Q: The target is a thioredoxin family protein from Actinomycetes: MDLTVLVVPRCPHAPLLRERLSLALGEPADAAVTWREITDTADAERLGMHGSPTLLINGTDPLAPPGQPASLSCRVGPLPTVEQLRALLAEARGGGAG

The starting minibinder is: GLSERKRKMIINDLLNIAENMKDEKSRKIFLEHVEKALKVLRDDPKKALSIVFDDPKVAEDIKENLEAAKEAGFDAKTLKEQFLFIIQ

Folding the sequences together gives this model.
């Protein structure tokens, strides 16, 4: 299971997502998650970044509404809760092997 | 000038801010400022952002009525900085 978070410099939401991911994983997010700083709009489009931060599970943003355009700006919709993150992680684990 | 990619991203992100304001009055005021900003966005993107984010009423409404701002502790100045980043 590949966990990547795309962030821009100075994103105030990144610490909150880091904390929630740590709680949902049961371990420090810095040990389990690849954090990538994105500074170019073309990269945001190529990687499917939908504001900062964007969580990718196995290369895909599970929370993106259909047709959501790429964005580098601070995400102004709700960040996933710890409960939502646990559900997303469980789904990603359960889709493979036990 | 401002590339089409950057212009579209800015417009979509401004509209997304409006979409996430719970108070209809605050959303309307925000969109009025966005409408003014869009008239100059192509020629002067920094001025367009100032029209929206430097307005004291908009700044207050973001702090009070945008849930993400309360949750993460950011304000209009933070949002403006992120949009300035897109322009670069």
């Amino acid at each position: 299971m590949d966990l990547t978070v795309l962030v821009v410099p100075r994103c105030p939401h990144a610490p909150l997502l880091r904390e929630r991911l740590s709680l949902a994983l049961g371990e420090p997010a810095d040990a389990a998650v690849t954090w990538r700083e994105i500074t170019d709009t073309a990269d945001a489009e190529r990687l499917g970044m939908h504001g900062s931060p964007t969580l990718l599970i196995n290369g895909t943003d599970p929370l993106a509404p259909p047709g959501q355009p790429a964005s580098l700006s601070c995400r102004v919709g709700p960040l996933p809760t710890v409960e939502q993150l646990r559900a997303l992680l469980a789904e990603a684990r359960g889709g493979g092997a036990g | 000038g401002l590339s089409e990619r950057k212009r579209k991203m800015i417009i979509n992100d401004l509209l997304n801010i409006a979409e996430n304001m719970k108070d209809e009055k605050s959303r309307k005021i925000f969109l009025e400022h966005v409408e003014k900003a869009l008239k100059v966005l192509r020629d002067d993107p920094k001025k367009a952002l100032s029209i929206v984010f430097d307005d004291p009423k908009v700044a207050e409404d973001i702090k009070e009525n945008l849930e993400a701002a309360k949750e993460a502790g950011f304000d209009a100045k933070t949002l403006k900085e992120q949009f300035l980043f897109i322009i670069q």

A: All structures and outcomes here are computed predictions, not laboratory measurements.

Q: True or false: with D13E, the binder is predicted to bind less well than the starting design.

A: True. In the binder's first helix, D13 hydrogen-bonds to target S71 and S73. With glutamate, no reliable bound arrangement emerges. The charge is unchanged, so the extra carbon probably puts the carboxylate out of register with the serines. The starting design remains the parent, the best design so far.

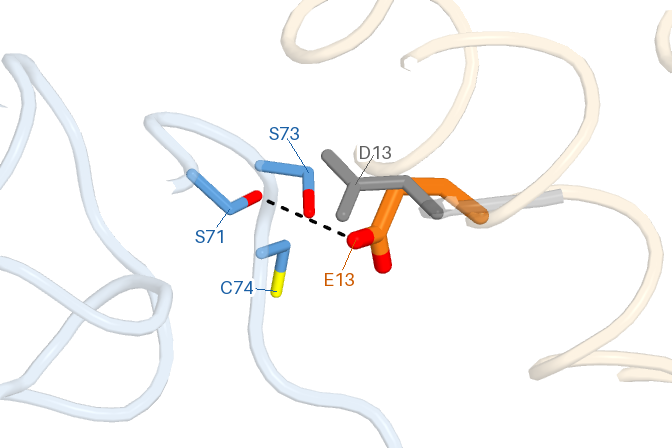
D13E beside target S71, S73 and C74, with the old side chain gray, the new one orange and target residues blue. In every panel, a dashed line is a polar contact in that particular model; a bond that most other predictions lack is treated as absent in the text.

Q: Does the E71F variant lose or gain predicted affinity?

A: Neither, so the parent stays. E71, in binder helix 5, rests against target L16 and forms a salt bridge with R20. Phenylalanine finds no lasting contact, but binder F74 now meets target V76, and binder E81 pairs with target R10, which may offset the loss.

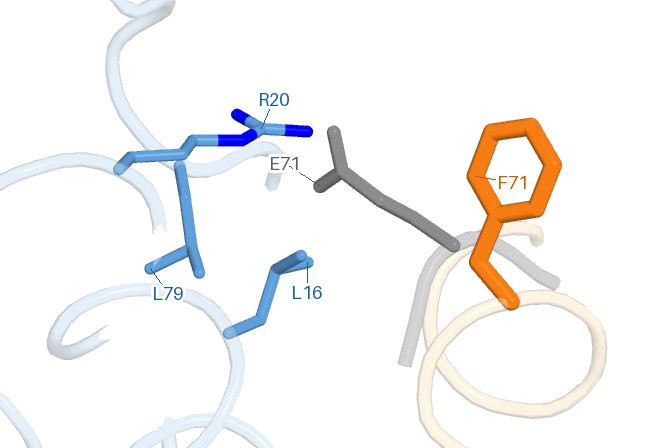
E71F near target L16, R20 and L79.

Q: Label the variant with A72L and F74M as gain, loss or neutral for predicted binding.

A: Neutral, and neither is kept. At binder position 72 in helix 5, leucine retains alanine's contact with target H13 but loses P12. In the following loop, methionine keeps phenylalanine's contacts with target P12 and C74 and adds H13. Binder E71 also leaves target L16. The packing seems redistributed without being improved.

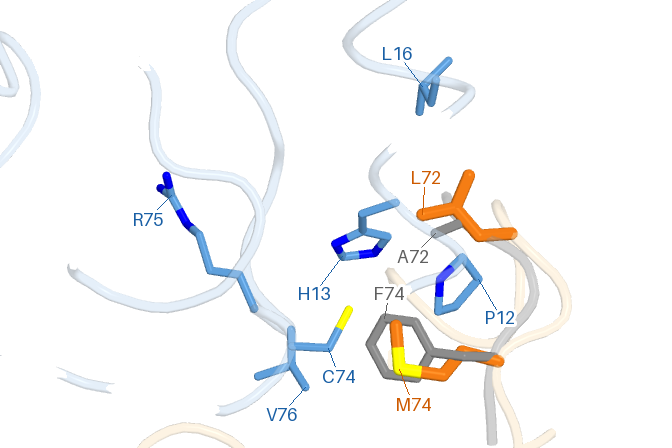
A72L and F74M around target P12, H13, L16 and C74.

Q: True or false: Q82N weakens predicted binding.

A: False; it is predicted to bind better and becomes the parent. Q82, in binder helix 6, lies against target S73 and C74. Asparagine keeps both contacts and adds hydrogen bonds to the backbone of target L72 and C74, although binder M9 loses target A70. One carbon shorter, the side chain apparently holds its amide at a better distance from that backbone.

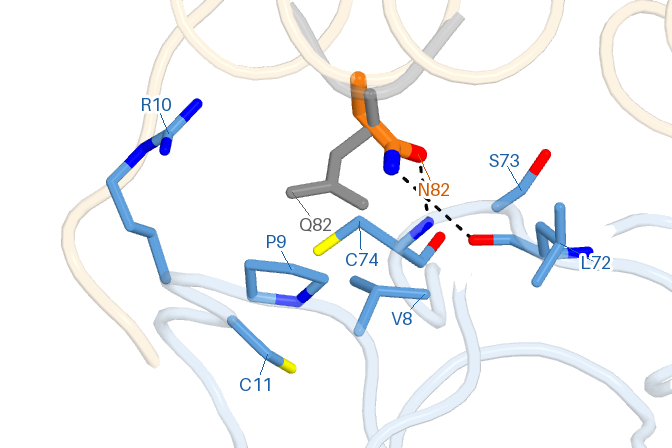
Q82N beside target L72, S73 and C74.

Q: Does D13L lose or gain affinity relative to this parent?

A: It loses a great deal of predicted affinity and is dropped. The binder can no longer be placed confidently on the target. Leucine is close to aspartate in shape, but its side chain cannot hydrogen-bond to target S71 and S73, which suggests those bonds anchor the interface.

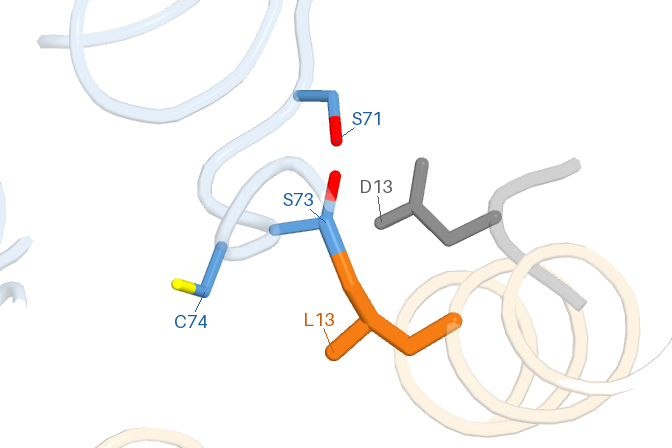
D13L with target S71, S73 and C74.

Q: Gain, loss or neutral for E60K together with E67P?

A: A predicted gain, and both join Q82N in the parent. Position 60, in binder helix 4, has no stable target contact before or after. Neither does E67 in helix 5, but proline there sits against target P78. Binder A68 also gains a backbone-to-backbone hydrogen bond with target V76, and binder E71 bonds to the backbone of target L79. Proline's rigid ring may settle this helix against the target loop, though the two mutations cannot be credited separately.

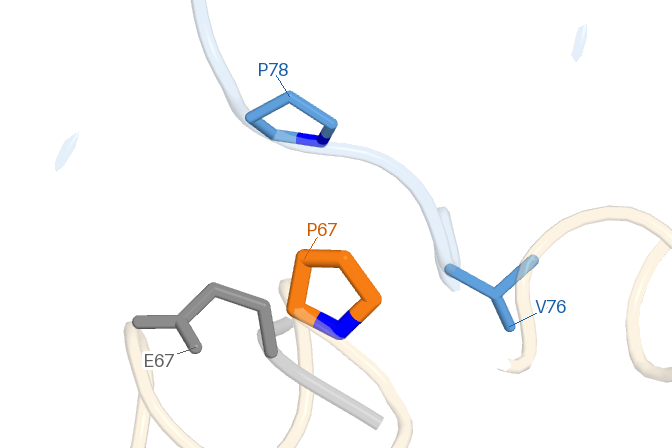
E67P next to target V76 and P78.

Q: True or false: with P67Y and I86F, the binder no longer binds as well as the parent.

A: True, predicted binding is far worse, and the parent stays. Binder P67 had touched target P78, and I86, in helix 6, target L72. With two aromatic replacements, no dependable complex is predicted. Either ring could crowd its site, or losing proline could loosen helix 5.

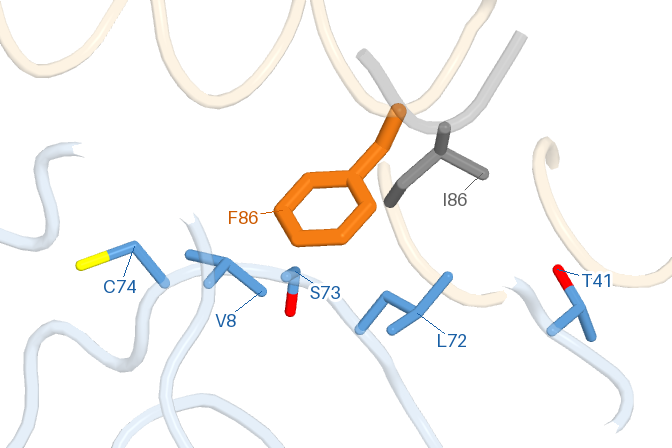
I86F among target V8, T41, L72 and S73.

Q: Is affinity lost or gained with A68V and F85R?

A: Predicted affinity is lost, so neither is kept. Valine at binder position 68 adds contacts with target H13 and G77 but loses the backbone hydrogen bond to V76. In helix 6, F85 had covered target V8, P9 and T39; arginine keeps only P9, bonding to its backbone, and brings a positive charge near target R10. Binder E71 and N82 each lose a bond to the target backbone too. Crowding and repulsion could both contribute.

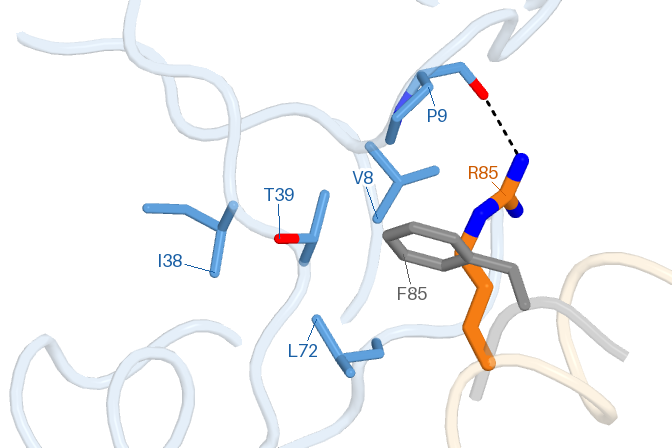
F85R near target V8, P9 and T39.

Q: Label the F74L variant as gain, loss or neutral.

A: A large predicted gain, making it the new parent. In the previous parent, this binder loop residue touches only target P12. Leucine reaches target P12, C74 and V76, suggesting that its branched side chain fits this nonpolar patch better than a flat ring. The gain comes even though binder I17 loses its packing against target V76, and binder T78 against target P12.

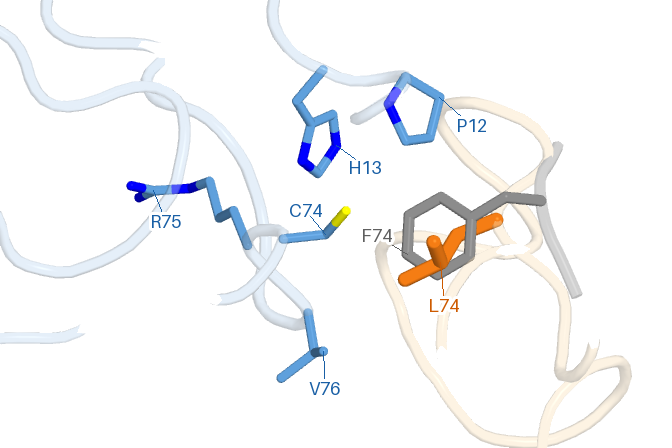
F74L with target P12, C74 and V76.

Q: True or false: T78D with F85S lowers predicted binding.

A: True, and both helix 6 mutations are discarded. Binder T78 only grazes target R10, P12 and C74, whereas F85 lies on V8, P9 and T39. Neither replacement holds a target contact. Losing the ring's nonpolar surface is a plausible cause, but its effect is not isolated.

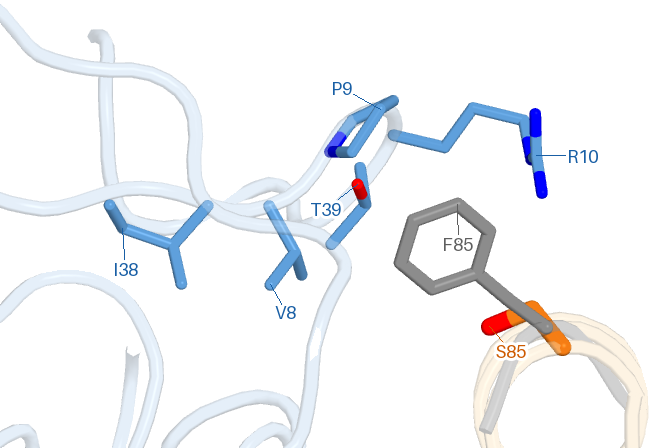
F85S beside target V8, P9 and T39.

Q: Does L66E lose or gain affinity?

A: It loses heavily in the prediction and is not kept. This binder loop position touches target V76 with either side chain. Binder P67 loses target G77 and P78, and binder R5 loses target A42, while binder K6, I17 and F85 each gain a contact. A carboxylate against valine probably gives up water without finding a polar partner, and may disturb the neighboring proline.

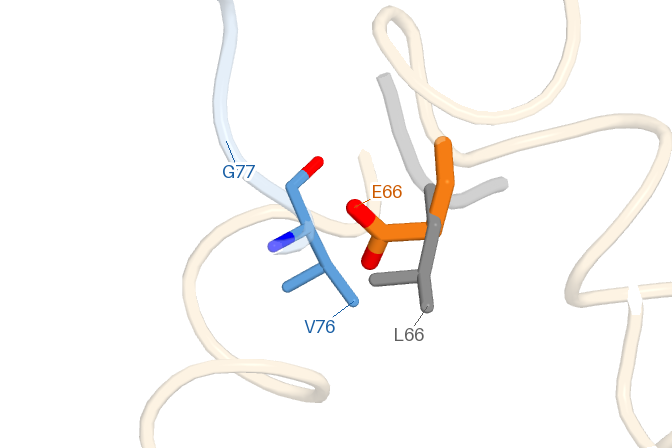
L66E next to target V76 and G77.

Q: Which label fits E71W with F83Q: gain, loss or neutral?

A: A large predicted loss, leaving the parent unchanged. Binder E71 now hydrogen-bonds to target H13 and the L79 backbone, touches L16 and pairs with R20. Binder F83, in helix 6, only brushes target S73. The variant has no convincing placement. Tryptophan cannot reproduce glutamate's polar network, though replacing F83 might also unsettle the binder's fold.

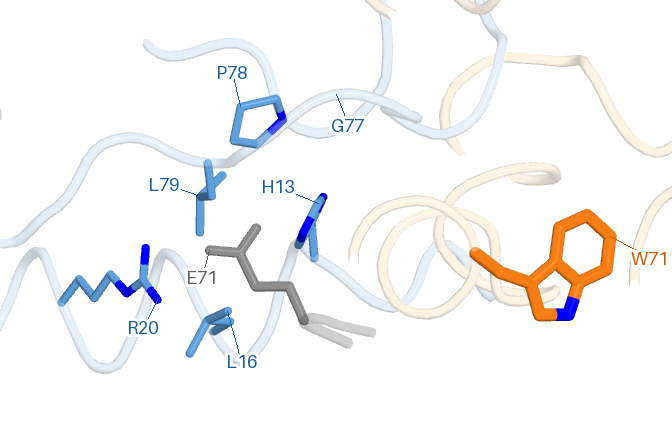
E71W overlaid on the parent's pose, near target H13, L16, R20 and L79.

Q: True or false: E71Y with L74F is expected to bind less well than the parent.

A: True, far less well, and it is dropped. No trustworthy bound structure emerges. Tyrosine removes the charge facing target R20, while L74F reverses the favorable change against target P12, C74 and V76. That reversal might explain much of the loss, so tyrosine's share is unclear.

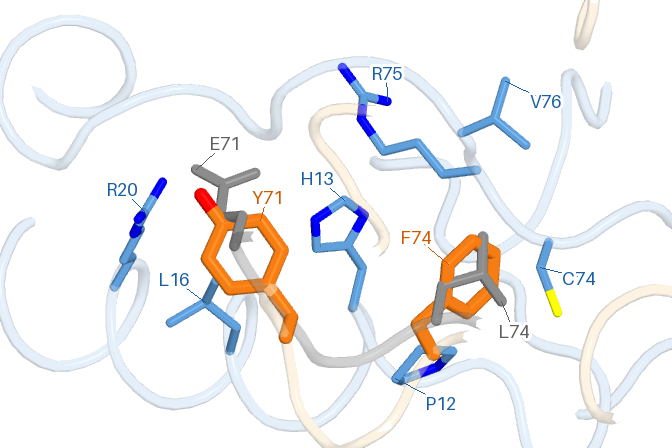
E71Y and L74F overlaid on the parent's pose, with target P12, H13, R20 and V76.

Q: Does R5Y raise or lower predicted affinity?

A: It lowers it, so arginine stays. In binder helix 1, R5 lies along target T41, A42 and E45, forming a salt bridge with E45. Tyrosine retains only T41. Binder M9 also loses target L72, while binder I17 regains target V76. A long, positive side chain seems better suited to this acidic spot.

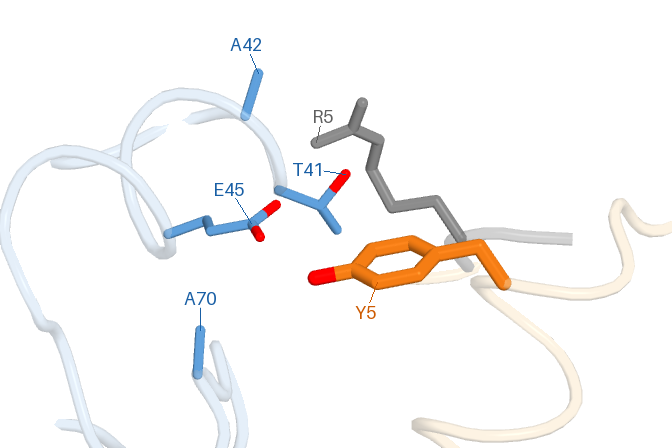
R5Y near target T41, A42 and E45.

Q: Label D13T as gain, loss or neutral.

A: A predicted loss, and it is not adopted. Threonine still touches target S73, but the hydrogen bonds to S71 and S73 disappear. Being small and polar is apparently insufficient: one hydroxyl does not replace aspartate's two charged oxygens.

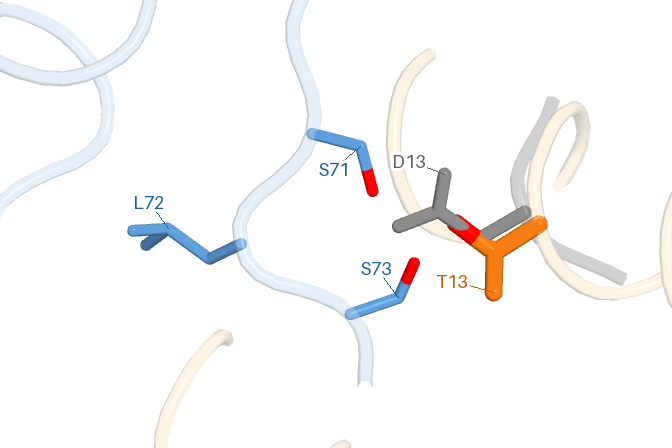
D13T beside target S71, L72 and S73.

Q: True or false: A68S with E71A weakens modelled binding.

A: True, greatly, so the parent stands. Serine at binder position 68 touches target V76 and G77 but lacks the backbone bond to V76. Alanine at 71 loses all of glutamate's target contacts. Binder P67 also comes away from target G77 and P78, and binder L74 from target V76. Together, the mutations appear to loosen the hold on this target loop.

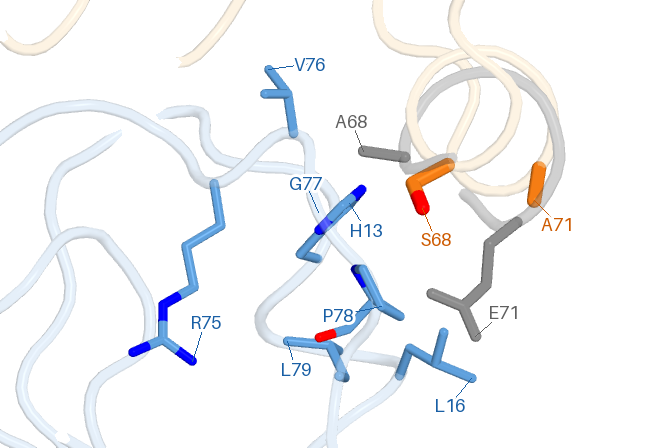
A68S and E71A with target H13, V76, G77 and L79.

Q: Does R5G with E71K lose or gain affinity?

A: Predicted affinity falls sharply, and neither is kept. Both positions lose steady contact with the target, removing the salt bridges to its E45 and R20. Binder A68 picks up target G77 and P78 in place of binder P67, but loses its backbone bond to target V76. Lysine may be repelled by target R20, and glycine may weaken helix 1.

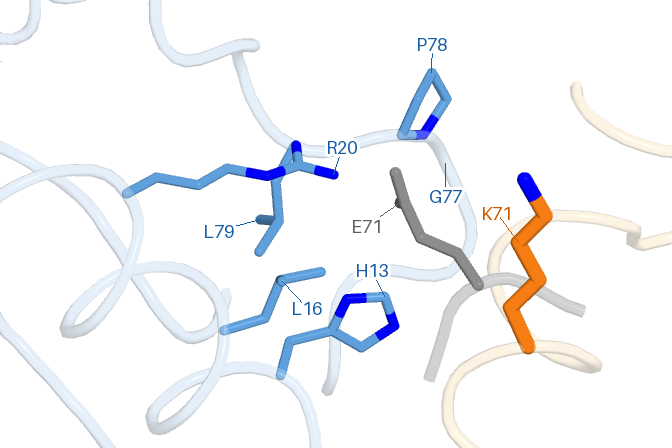
E71K near target H13, L16, R20 and L79.

Q: Gain, loss or neutral for L74I?

A: A predicted loss, so leucine stays. Isoleucine holds target P12 but misses C74 and V76. Binder R5 and P67 each lose a contact, while binder I17 gains one. As the two side chains are isomers, shape is the likely reason: isoleucine branches closer to the backbone and presents its bulk differently.

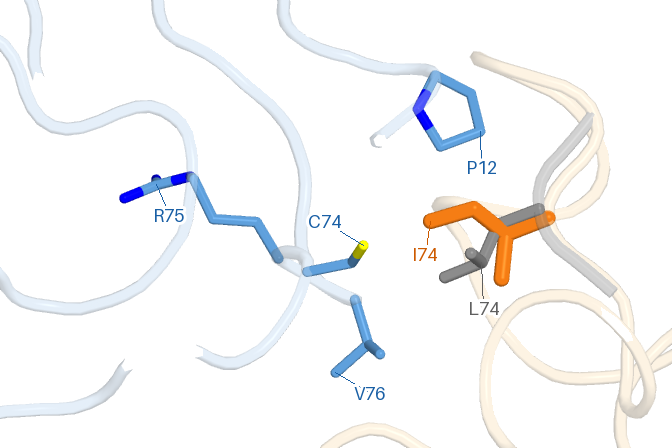
L74I beside target P12, C74 and V76.

Q: True or false: on the current parent, D13L reduces predicted binding.

A: True, severely, and it is dropped again. Without aspartate's hydrogen bonds to target S71 and S73, the binder has no reliable placement. The improvements elsewhere apparently cannot compensate.

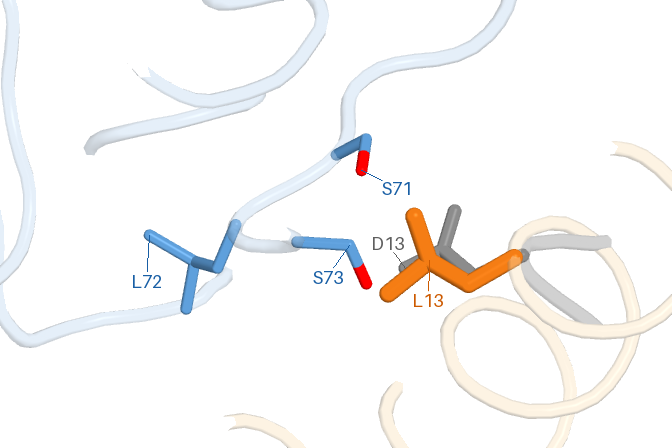
D13L overlaid on the parent's pose, beside target S71, L72 and S73.

Q: Which design is best overall?

A: The one carrying E60K, E67P, F74L and Q82N. It has a confidently modelled interface and is predicted to bind far better than the start: GLSERKRKMIINDLLNIAENMKDEKSRKIFLEHVEKALKVLRDDPKKALSIVFDDPKVAKDIKENLPAAKEAGLDAKTLKENFLFIIQ

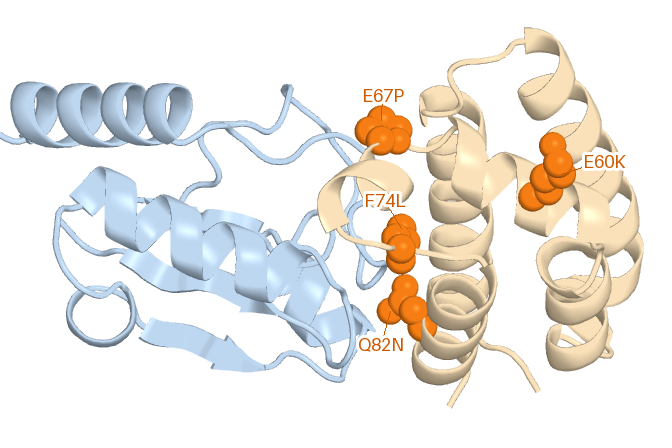
The final complex, with the target pale blue, the binder pale orange and side chains that differ from the start as orange spheres.

Q: What does this target want from a binder?

A: The predictions favor short, precisely placed polar groups along the target loop from S71 to C74: binder D13 for the serines and N82 for the backbone. They favor nonpolar shapes around target P12 and V76 to P78, supplied by binder L66, P67, A68 and especially L74, with A68 also bonding through its backbone. Binder F85 covers target V8, P9 and T39, while binder M9 and I86 meet target L72.

Complementary charges complete the interface, with binder R5 facing target E45 and binder E71 facing target R20. The case for E71 is less certain, since an early replacement is neutral and the later losses all involve a second mutation.

The predictions argue against lengthening or neutralizing binder D13, putting an acid at 66, using isoleucine or phenylalanine at 74, or giving up the salt bridge at 5. Paired mutations also suggest caution about adding bulk at 67, 68 or 86, or removing the ring at 85.